The target was the fungal protein YALI0D17086p.

Target sequence: MEDQKKFEQLSGEFEVVQQSMQKHIESRQKLEAQLQENLIVEDEFKSVKDNAKVYKLTGPVLVPQSIDEAKSNVEKRLEFIRGQISTVEEEVASLQKQAEDKRDQLLALRAKLQAPPS

Starting minibinder sequence: MSLGEELEEFIKEALGDELEELKKEAGDGRATITVFLKDGSTVPLKIILYISIDPSLPATFDLYVIVESEEVFERYQKFLNKVVKFLNEFVKNQ

This is the structural model for those sequences.
């Protein structure tokens, strides 16, 4: 395979990896924002007084709910979001490794193409 | 208009003169509305509404209502039903 054609192919592949990584980074940013908003909700439930009554909308009806159950529901949502963030972070790390490998190959090919036999 | 802003305007209209004060804290997909009501006592009655849009489900929200007692919940149940109806219409129009 001609080194110039290989350089062009690898450059295209590098660009695809970079685009995929950017999409995952944007997804992580949205998930992190959702996490912060739900952490605020969790903190608000911690300040609820002992004698307060909590009602949760279930279908069309507000149903009595214990404060412990309400806290548990928010905790489950936080765990879900954290799991999604962890998955995206693993995907970004994998894509970063791929980008680094392709960058190193591109640098080596550029050096080879710029140093003709003379 | 944001969820927090539309809900605030709706509550002001629904309660009218009964509303002593309203405090709002809102973020992306979340609102906390604290409603203070005139009841003739030295300390106003308080109703807290926590609203959170569920990002994993389309047109879905969580609503928690926190009141000082079951009596307050029953007294304002018509108001709370109006809030539920408003929120259902809000998410359908997104």
């Amino acid at each position: 395979m001609e080194d110039q054609k290989k350089f062009e192919q690898l450059s295209g592949e590098f660009e695809v990896v970079q685009q995929s990584m950017q999409k995952h980074i944007e997804s992580r940013q949205k998930l992190e924002a959702q996490l912060q908003e739900n952490l605020i909700v969790e903190d608000e439930f911690k300040s609820v007084k002992d004698n307060a009554k909590v009602y949760k909308l279930t279908g069309p009806v507000l149903v009595p709910q214990s404060i412990d159950e309400a806290k548990s529901n928010v905790e489950k949502r936080l765990e879900f979001i954290r799991g999604q963030i962890s998955t995206v972070e693993e995907e970004v790390a994998s894509l970063q490794k791929q980008a680094e490998d392709k960058r190193d190959q591109l640098l080596a090919l550029r050096a080879k193409l710029q140093a003709p036999p003379s | 208009m944001s969820l927090g802003e539309e809900l605030e305007e709706f509550i002001k209209e629904a309660l009218g003169d009964e509303l002593e004060e309203l405090k709002k804290e809102a973020g992306d997909g979340r609102a906390t509305i604290t409603v203070f009501l005139k009841d003739g006592s030295t300390v106003p009655l308080k109703i807290i509404l926590y609203i959170s849009i569920d990002p994993s489900l389309p047109a879905t929200f969580d609503l928690y209502v926190i009141v000082e007692s079951e009596e307050v919940f029953e007294r304002y149940q018509k108001f709370l039903n109006k809030v539920v109806k408003f929120l259902n219409e809000f998410v359908k129009n997104q």

Nothing was measured at the bench, and all structures and effects on binding were computed predictions.

The first variant was p.Glu25Ala/p.Leu63Ala/p.Tyr64Leu/p.Ser69Arg. On binder strand 4, Leu63 paired its backbone with target Leu57 and touched Leu57 and Leu62, while Tyr64 lay against target Phe45, Lys56 and Ala70. Glu25, on strand 1, sat near target Glu44, and loop residue Ser69 grazed target Lys53. The variant ranked far lower than the starting design, which remained the baseline. No reliable binding arrangement emerged, possibly because shrinking adjacent side chains stripped packing from both faces of strand 4.

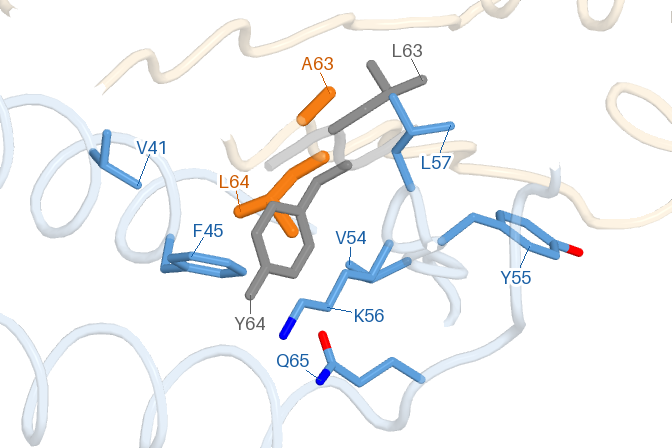
Binder swaps p.Leu63Ala/p.Tyr64Leu near target Phe45, Lys56 and Leu57, with old side chains in gray, new ones in orange and target residues in blue. Dashes in these pictures mark polar contacts in a single prediction; the text counts only contacts that most of the models share.

In p.Arg30Tyr/p.Leu63Phe, aromatic rings replaced binder Leu63 and Arg30, a strand 2 residue that contacted target Val41 and formed a salt bridge with Glu37. The ranking was essentially unchanged, and the baseline stayed. Tyr30 rested on target Glu37 without the salt bridge, while Phe63 preserved the leucine's contacts, suggesting room for a larger hydrophobic group there.

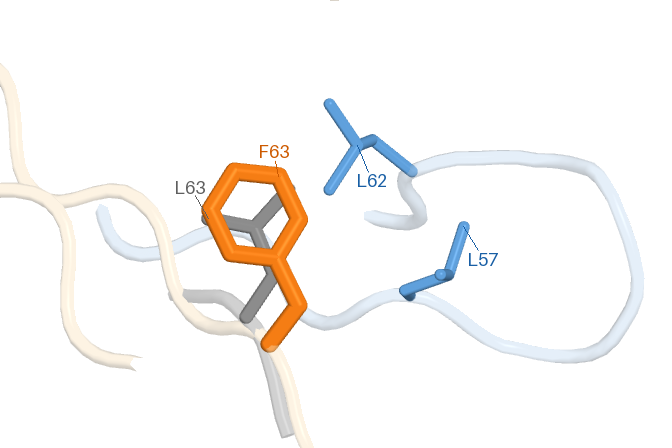
Binder swap p.Leu63Phe beside target Leu57 and Leu62.

The variant p.Arg30Tyr/p.Ile48Thr/p.Tyr50Glu/p.Lys85Glu repeated the swap at position 30 and altered Tyr50, which leaned from strand 3 onto target Glu44 and Phase45. Binder Ile48 and Lys85 had no persistent target contacts. Neither gain nor loss was predicted, and the swaps were dropped. Tyr30 touched target Glu37 and Val41, Glu50 met target Val41 but lay near the like charge of Glu44, and binder Pro55 reached target Phe80. The ring at position 50 therefore seemed dispensable in this combination.

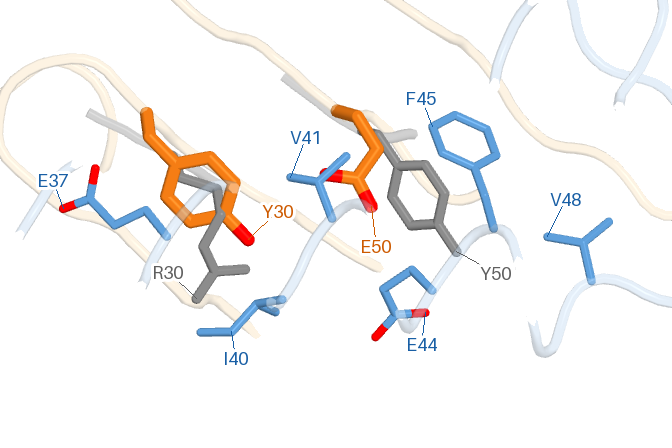
Binder swaps p.Arg30Tyr/p.Tyr50Glu with target Glu37, Val41, Glu44 and Phe45.

Next, p.Gly29Asn/p.Arg30Tyr replaced the salt-bridging arginine together with a loop glycine that had no lasting target contact. It ranked about level with the baseline and was not kept. Asn29 made a backbone hydrogen bond to target Glu37, and Tyr30 lay against target Glu37 and Ile40. Either these contacts offset the missing salt bridge, or that bridge contributed little.

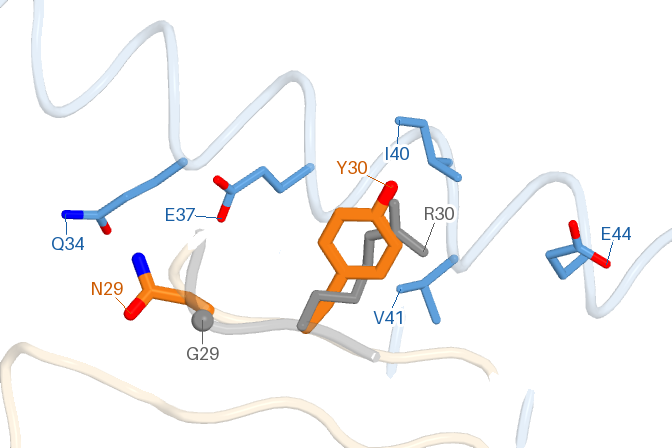
Binder swaps p.Gly29Asn/p.Arg30Tyr near target Glu37, Ile40 and Val41.

The pair p.Gly27Lys/p.Phe73Ala changed a strand 1 glycine that brushed target Glu37 and a helix 2 phenylalanine that covered target Tyr55 and Leu62. A large predicted loss ruled it out. The binder could no longer be placed with confidence. Cutting a ring back to a methyl group plausibly left a hydrophobic gap, although the added lysine may also have interfered.

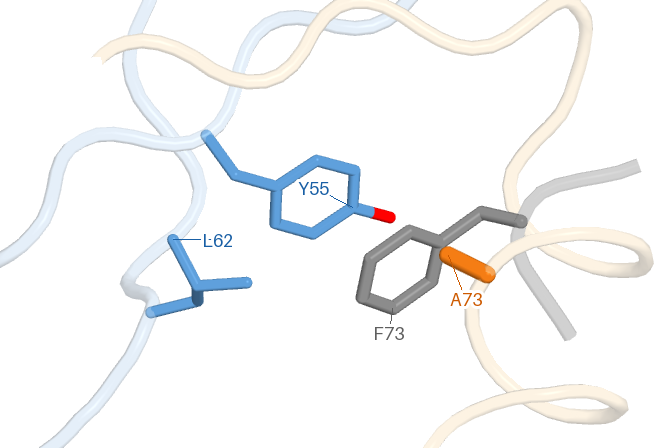
Binder swap p.Phe73Ala beside target Tyr55 and Leu62.

Both swaps in p.Asp28Asn/p.Pro55His fell in binder loops, where Asp28 grazed target Glu37 and Pro55 grazed target Gln34. The predicted effect was neutral, leaving the baseline in place. Asn28 gained a backbone hydrogen bond to target Glu37, and His55 found no steady partner. Such small changes at the rim apparently mattered little.

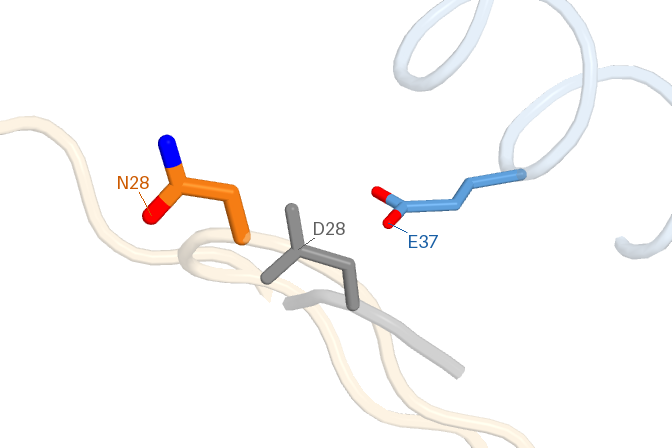
Binder swap p.Asp28Asn next to target Glu37.

The variant p.Ser52Asn/p.Pro55Ser/p.Val67Ile/p.Phe73Tyr revisited binder Pro55 and Phe73. It also changed Ser52 on strand 3, hydrogen-bonded to target Arg77, and Val67 on strand 4, which paired its backbone with target Lys53 and touched Tyr55. It was predicted to destabilize the complex and was set aside. Asn52 only brushed target Arg77, Ile67 kept its backbone bond but left target Tyr55, and binder Tyr64 lost target Phe45. These losses may have outweighed new contacts from binder Glu25 to target Ile40 and from binder Tyr50 to target Arg77. Tyr73 retained the original ring's contacts, and Ser55 had no steady ones.

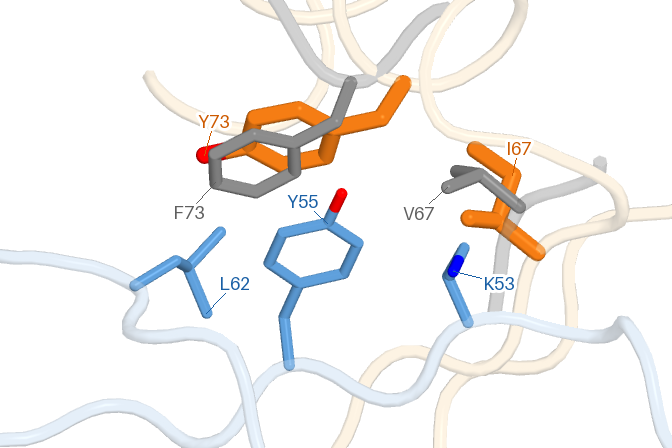
Binder swaps p.Val67Ile/p.Phe73Tyr with target Lys53, Tyr55 and Leu62.

In p.Pro55Arg/p.Leu63Arg/p.Val67Glu/p.Val84Tyr, the loop proline changed along with binder residues that together covered target Tyr55, Leu57 and Leu62, including Val84 of helix 2. This variant ranked far lower and was discarded. It gave no dependable pose. A likely cause was the placement of charged groups against a nonpolar patch, where they would shed water with little compensation.

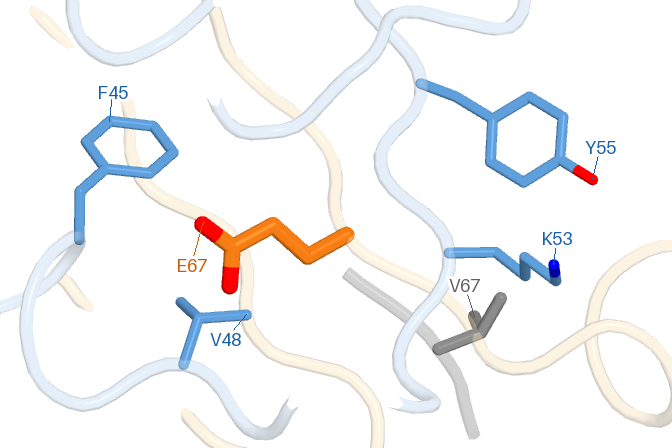
Binder swap p.Val67Glu, with the variant overlaid on the earlier design's pose, near target Phe45, Val48, Lys53 and Tyr55.

The swaps p.Tyr50Phe/p.Leu80Ile removed the hydroxyl from the ring facing target Glu44 and Phe45 and reshaped a helix 2 side chain resting on target Leu62. The ranking hardly moved, so the baseline stood. Phe50 kept the tyrosine's contacts, implying that the hydroxyl was unnecessary. Ile80 only skimmed target Leu62, while binder Ile66 picked up target Val54.

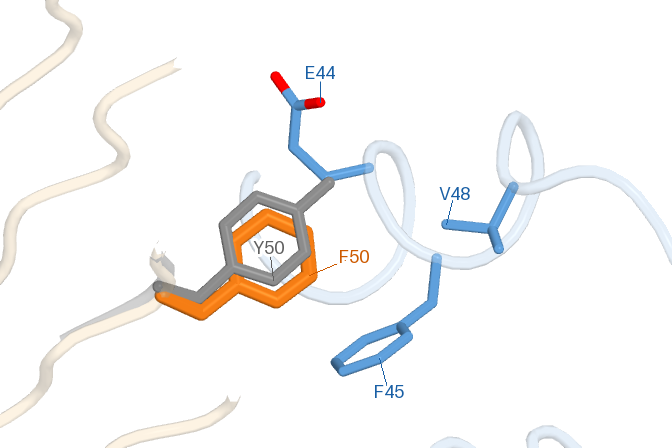
Binder swap p.Tyr50Phe near target Glu44, Phe45 and Val48.

With p.Thr32Asn/p.Pro55Val/p.Glu68Leu/p.Phe73Ile, binder Pro55 and Phe73 changed again, alongside Thr32 on strand 2, hydrogen-bonded to target Glu44, and loop residue Glu68, which lightly touched target Asn51 and Ala52. The set was predicted to destabilize the complex severely and was rejected. Its contacts could not be assigned reliably. Like the earlier alanine, isoleucine at position 73 may have been a poor substitute for a ring, but neither swap was tested alone.

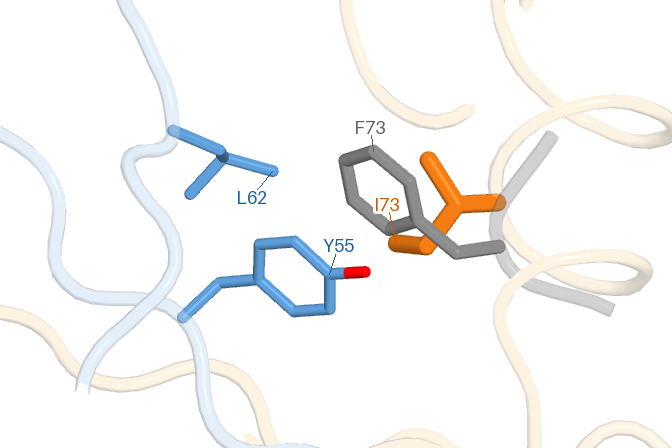
Binder swap p.Phe73Ile beside target Tyr55 and Leu62.

The variant p.Leu63Met/p.Tyr64Gln/p.Val65Gln/p.Phe73Tyr combined the tyrosine at position 73 with a rewritten middle of strand 4, where Val65 paired its backbone with target Tyr55 and contacted Leu62. The predicted loss was large, and the baseline held. No trustworthy complex was modelled. The glutamines were plausible culprits, since flexible polar amides would cover target Phe45 and Leu62 less well than the original side chains.

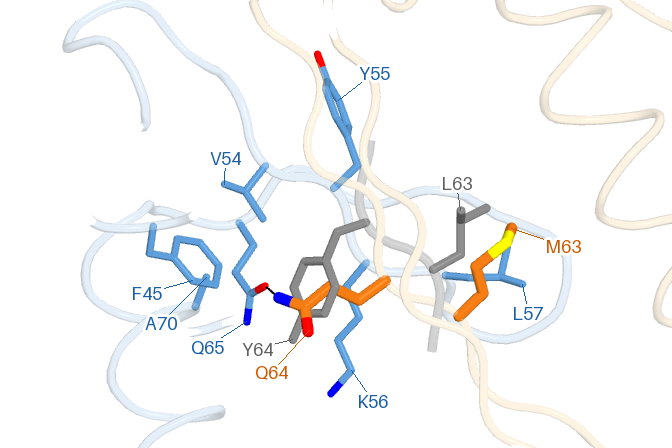
Binder swaps p.Leu63Met/p.Tyr64Gln among target Phe45, Lys56, Leu57 and Ala70.

Only strand 4 changed in p.Val65Glu/p.Val67Tyr, at the valines touching target Leu62 and Tyr55, respectively. It ranked far lower than the baseline and went no further. The binder's position became uncertain. Valine favors an extended backbone and fits tight spaces, so a charge or a bulky ring could have disturbed the pairing between binder and target strands.

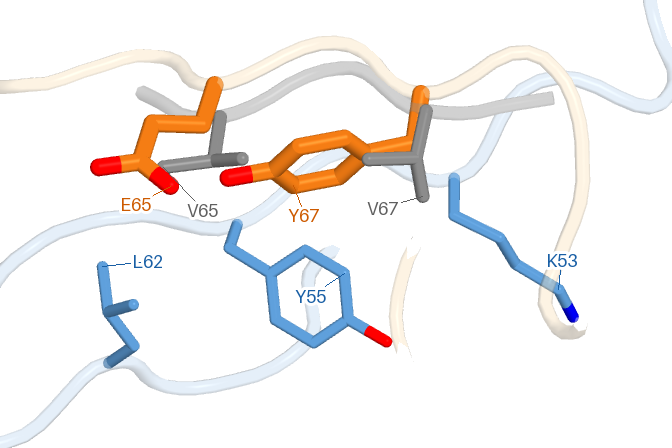
Binder swaps p.Val65Glu/p.Val67Tyr with target Lys53, Tyr55 and Leu62.

In p.Pro55Asn/p.Val67Tyr, the same tyrosine swap accompanied a change to the proline near target Gln34. Strong destabilization was predicted, and the variant was dropped. Again no reliable pose emerged. Because binder position 55 had tolerated histidine, excess bulk at position 67 was the likelier explanation.

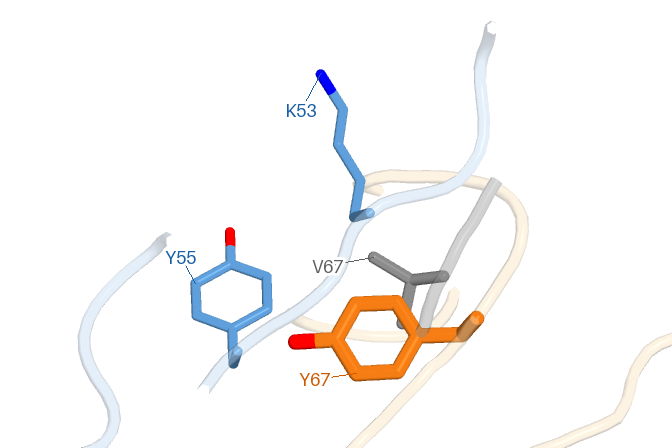
Binder swap p.Val67Tyr beside target Lys53 and Tyr55.

The set p.Glu25Arg/p.Tyr50Pro/p.Tyr64His/p.Leu80Asp reversed the binder charge near target Glu44, replaced both tyrosines touching target Phe45, and changed the leucine on target Leu62. It brought a large predicted loss and was not adopted. The interface could not be modelled with confidence. Proline may have distorted strand 3, while histidine and aspartate made hydrophobic sites more polar, masking any benefit from the charge reversal.

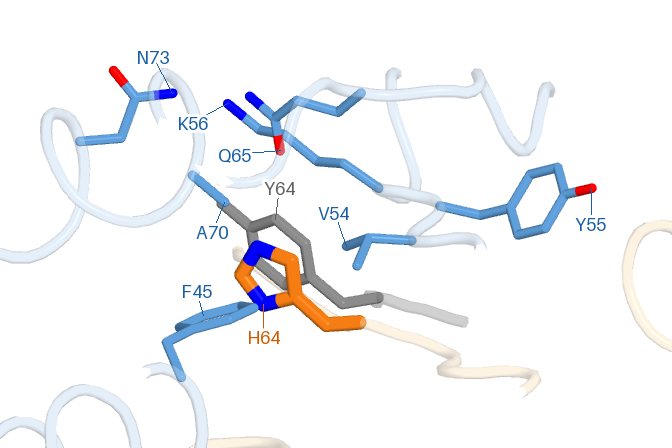
Binder swap p.Tyr64His near target Phe45, Lys56, Ala70 and Asn73.

The variant p.Leu22Ile/p.Ser56Leu altered a strand 1 leucine with no persistent target contact and a loop serine touching target Phe80. It ranked about even with the baseline, which was retained. Ile22 likewise had no steady partner, whereas Leu56 reached target Gln84 as well as Phe80, apparently too small an addition to matter.

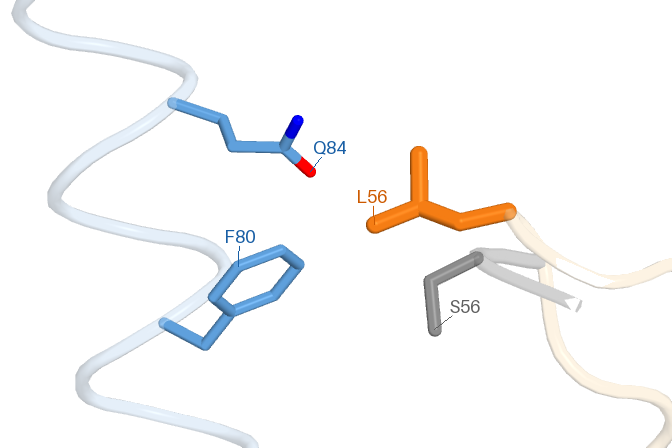
Binder swap p.Ser56Leu with target Phe80 and Gln84.

In p.Ser56Phe/p.Ile66Val, that serine became aromatic, and Ile66, which extended from strand 4 to target Phe45 and Val48, was shortened. The variant ranked higher and became the new baseline. Phe56 lay against target Leu31, Phe80 and Gln84, while Val66 contacted target Val54 instead of its former partners. The ring may have buried more nonpolar surface than leucine had, but the contributions of the two swaps could not be separated.

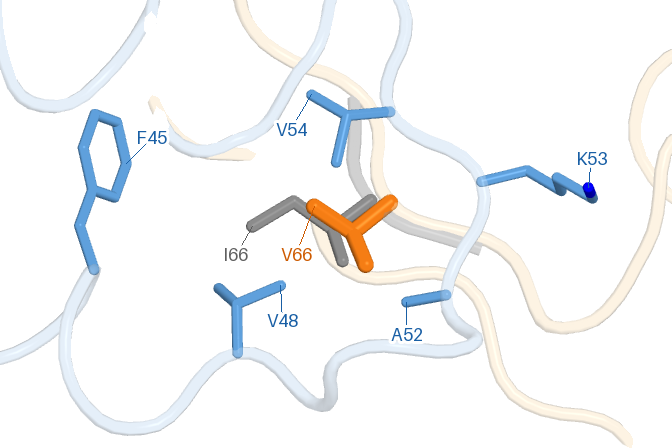
Binder swap p.Ile66Val near target Phe45, Val48 and Val54.

From this baseline came p.Arg30Asn/p.Tyr64Phe. Here Arg30 formed its salt bridge with target Glu37 and touched Ile40 and Val41, and binder Tyr64 supplemented its packing with a hydrogen bond to target Asn73. The result was a predicted loss, so neither swap was kept. Asn30 touched target Glu37 and bonded to its backbone but reached no farther. Phe64 retained target Phe45 and Lys56 without Ala70 or Asn73. Binder Phe56 and Val67 also lost packing against target Phe80 and Lys53, respectively. Since tyrosine had been tolerated at position 30, reduced bulk there or the missing hydroxyl at position 64 seemed a better explanation than the lost salt bridge alone.

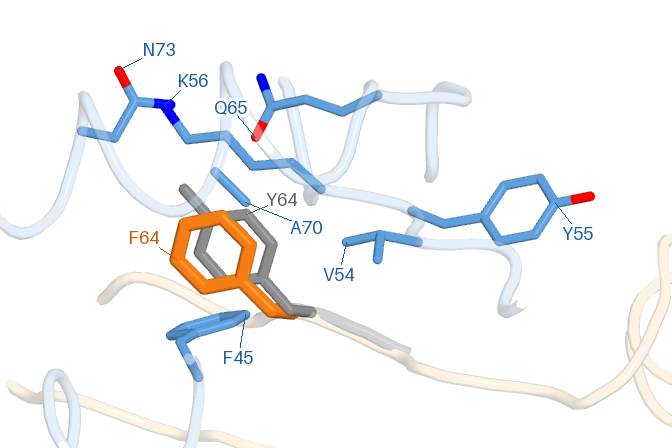
Binder swap p.Tyr64Phe among target Phe45, Lys56, Ala70 and Asn73.

The variant p.Asp28Glu/p.Gly29Asn/p.Ser52Leu/p.Asp54Tyr changed a loop and strand 3. Asp28 grazed target Glu37 and Asp54 grazed target Arg77, while binder Gly29 and Ser52 had no steady contacts in this baseline. The swaps were predicted to stabilize the complex and were carried forward. Leu52 settled against target Glu37, Asn38 and Val41. Tyr54 rested on target Gln34 and Arg77 and hydrogen-bonded to Asn38 and Arg77. Backbone hydrogen bonds linked binder Glu28, Asn29 and Arg30 to target Glu37, and binder Ile53 to target Gln34, while binder Asp62 gained a salt bridge with target Lys56. Binder Pro55, Phe56 and Leu63 gave up packing with target Gln34, Phe80 and Leu57, respectively. Broader coverage of the target helices probably outweighed these losses, though no single swap could be credited.

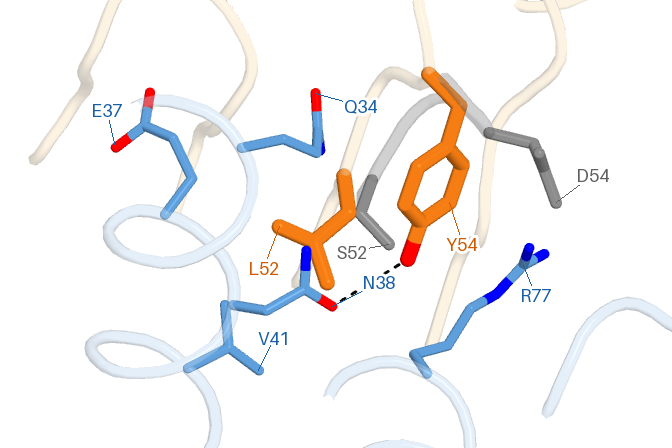
Binder swaps p.Ser52Leu/p.Asp54Tyr with target Gln34, Glu37, Asn38, Val41 and Arg77.

The best design overall thus carried p.Asp28Glu/p.Gly29Asn/p.Ser52Leu/p.Asp54Tyr/p.Ser56Phe/p.Ile66Val. It ranked far higher than the starting design, and its interface was predicted with confidence.

Final sequence: MSLGEELEEFIKEALGDELEELKKEAGENRATITVFLKDGSTVPLKIILYILIYPFLPATFDLYVVVESEEVFERYQKFLNKVVKFLNEFVKNQ

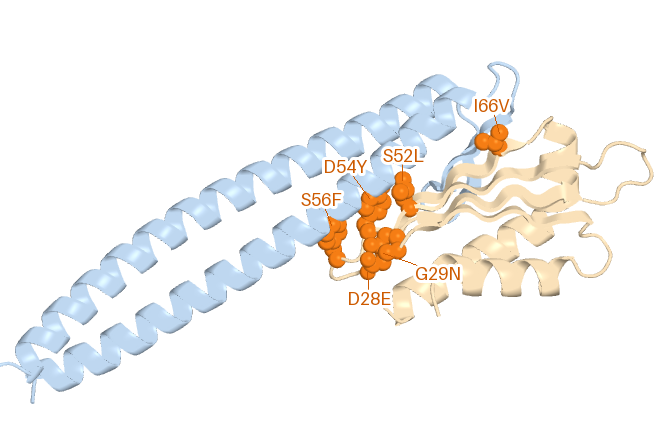
The whole final complex, with the target in pale blue, the binder in pale orange and side chains that differ from the start as orange spheres.

Taken together, the predictions favored a binder whose strand 4 paired, through positions 63, 65 and 67, with the backbone of target Leu57, Tyr55 and Lys53. The preferred binder side chains were leucine or phenylalanine at 63, tyrosine at 64 and compact valines at 65 to 67. From helix 2, an aromatic ring at 73 and aliphatic residues at 80 and 84 covered the patch formed by target Tyr55, Leu57 and Leu62.

Around this core, predicted gains accompanied larger binder residues facing the target helices: leucine at 52, tyrosine at 54 and phenylalanine at 56. The favored design also offered backbone hydrogen bonds from positions 28 to 30 to target Glu37, a large side chain at 30, and an acid at 62 for target Lys56 and Arg77. Binder positions 50 and 55 appeared more permissive. Although all swaps were tested in combination, the predictions argued against charged or strongly polar groups in the hydrophobic core, a bulky residue at 67, proline within strand 3, and removal of the ring at 64 or 73.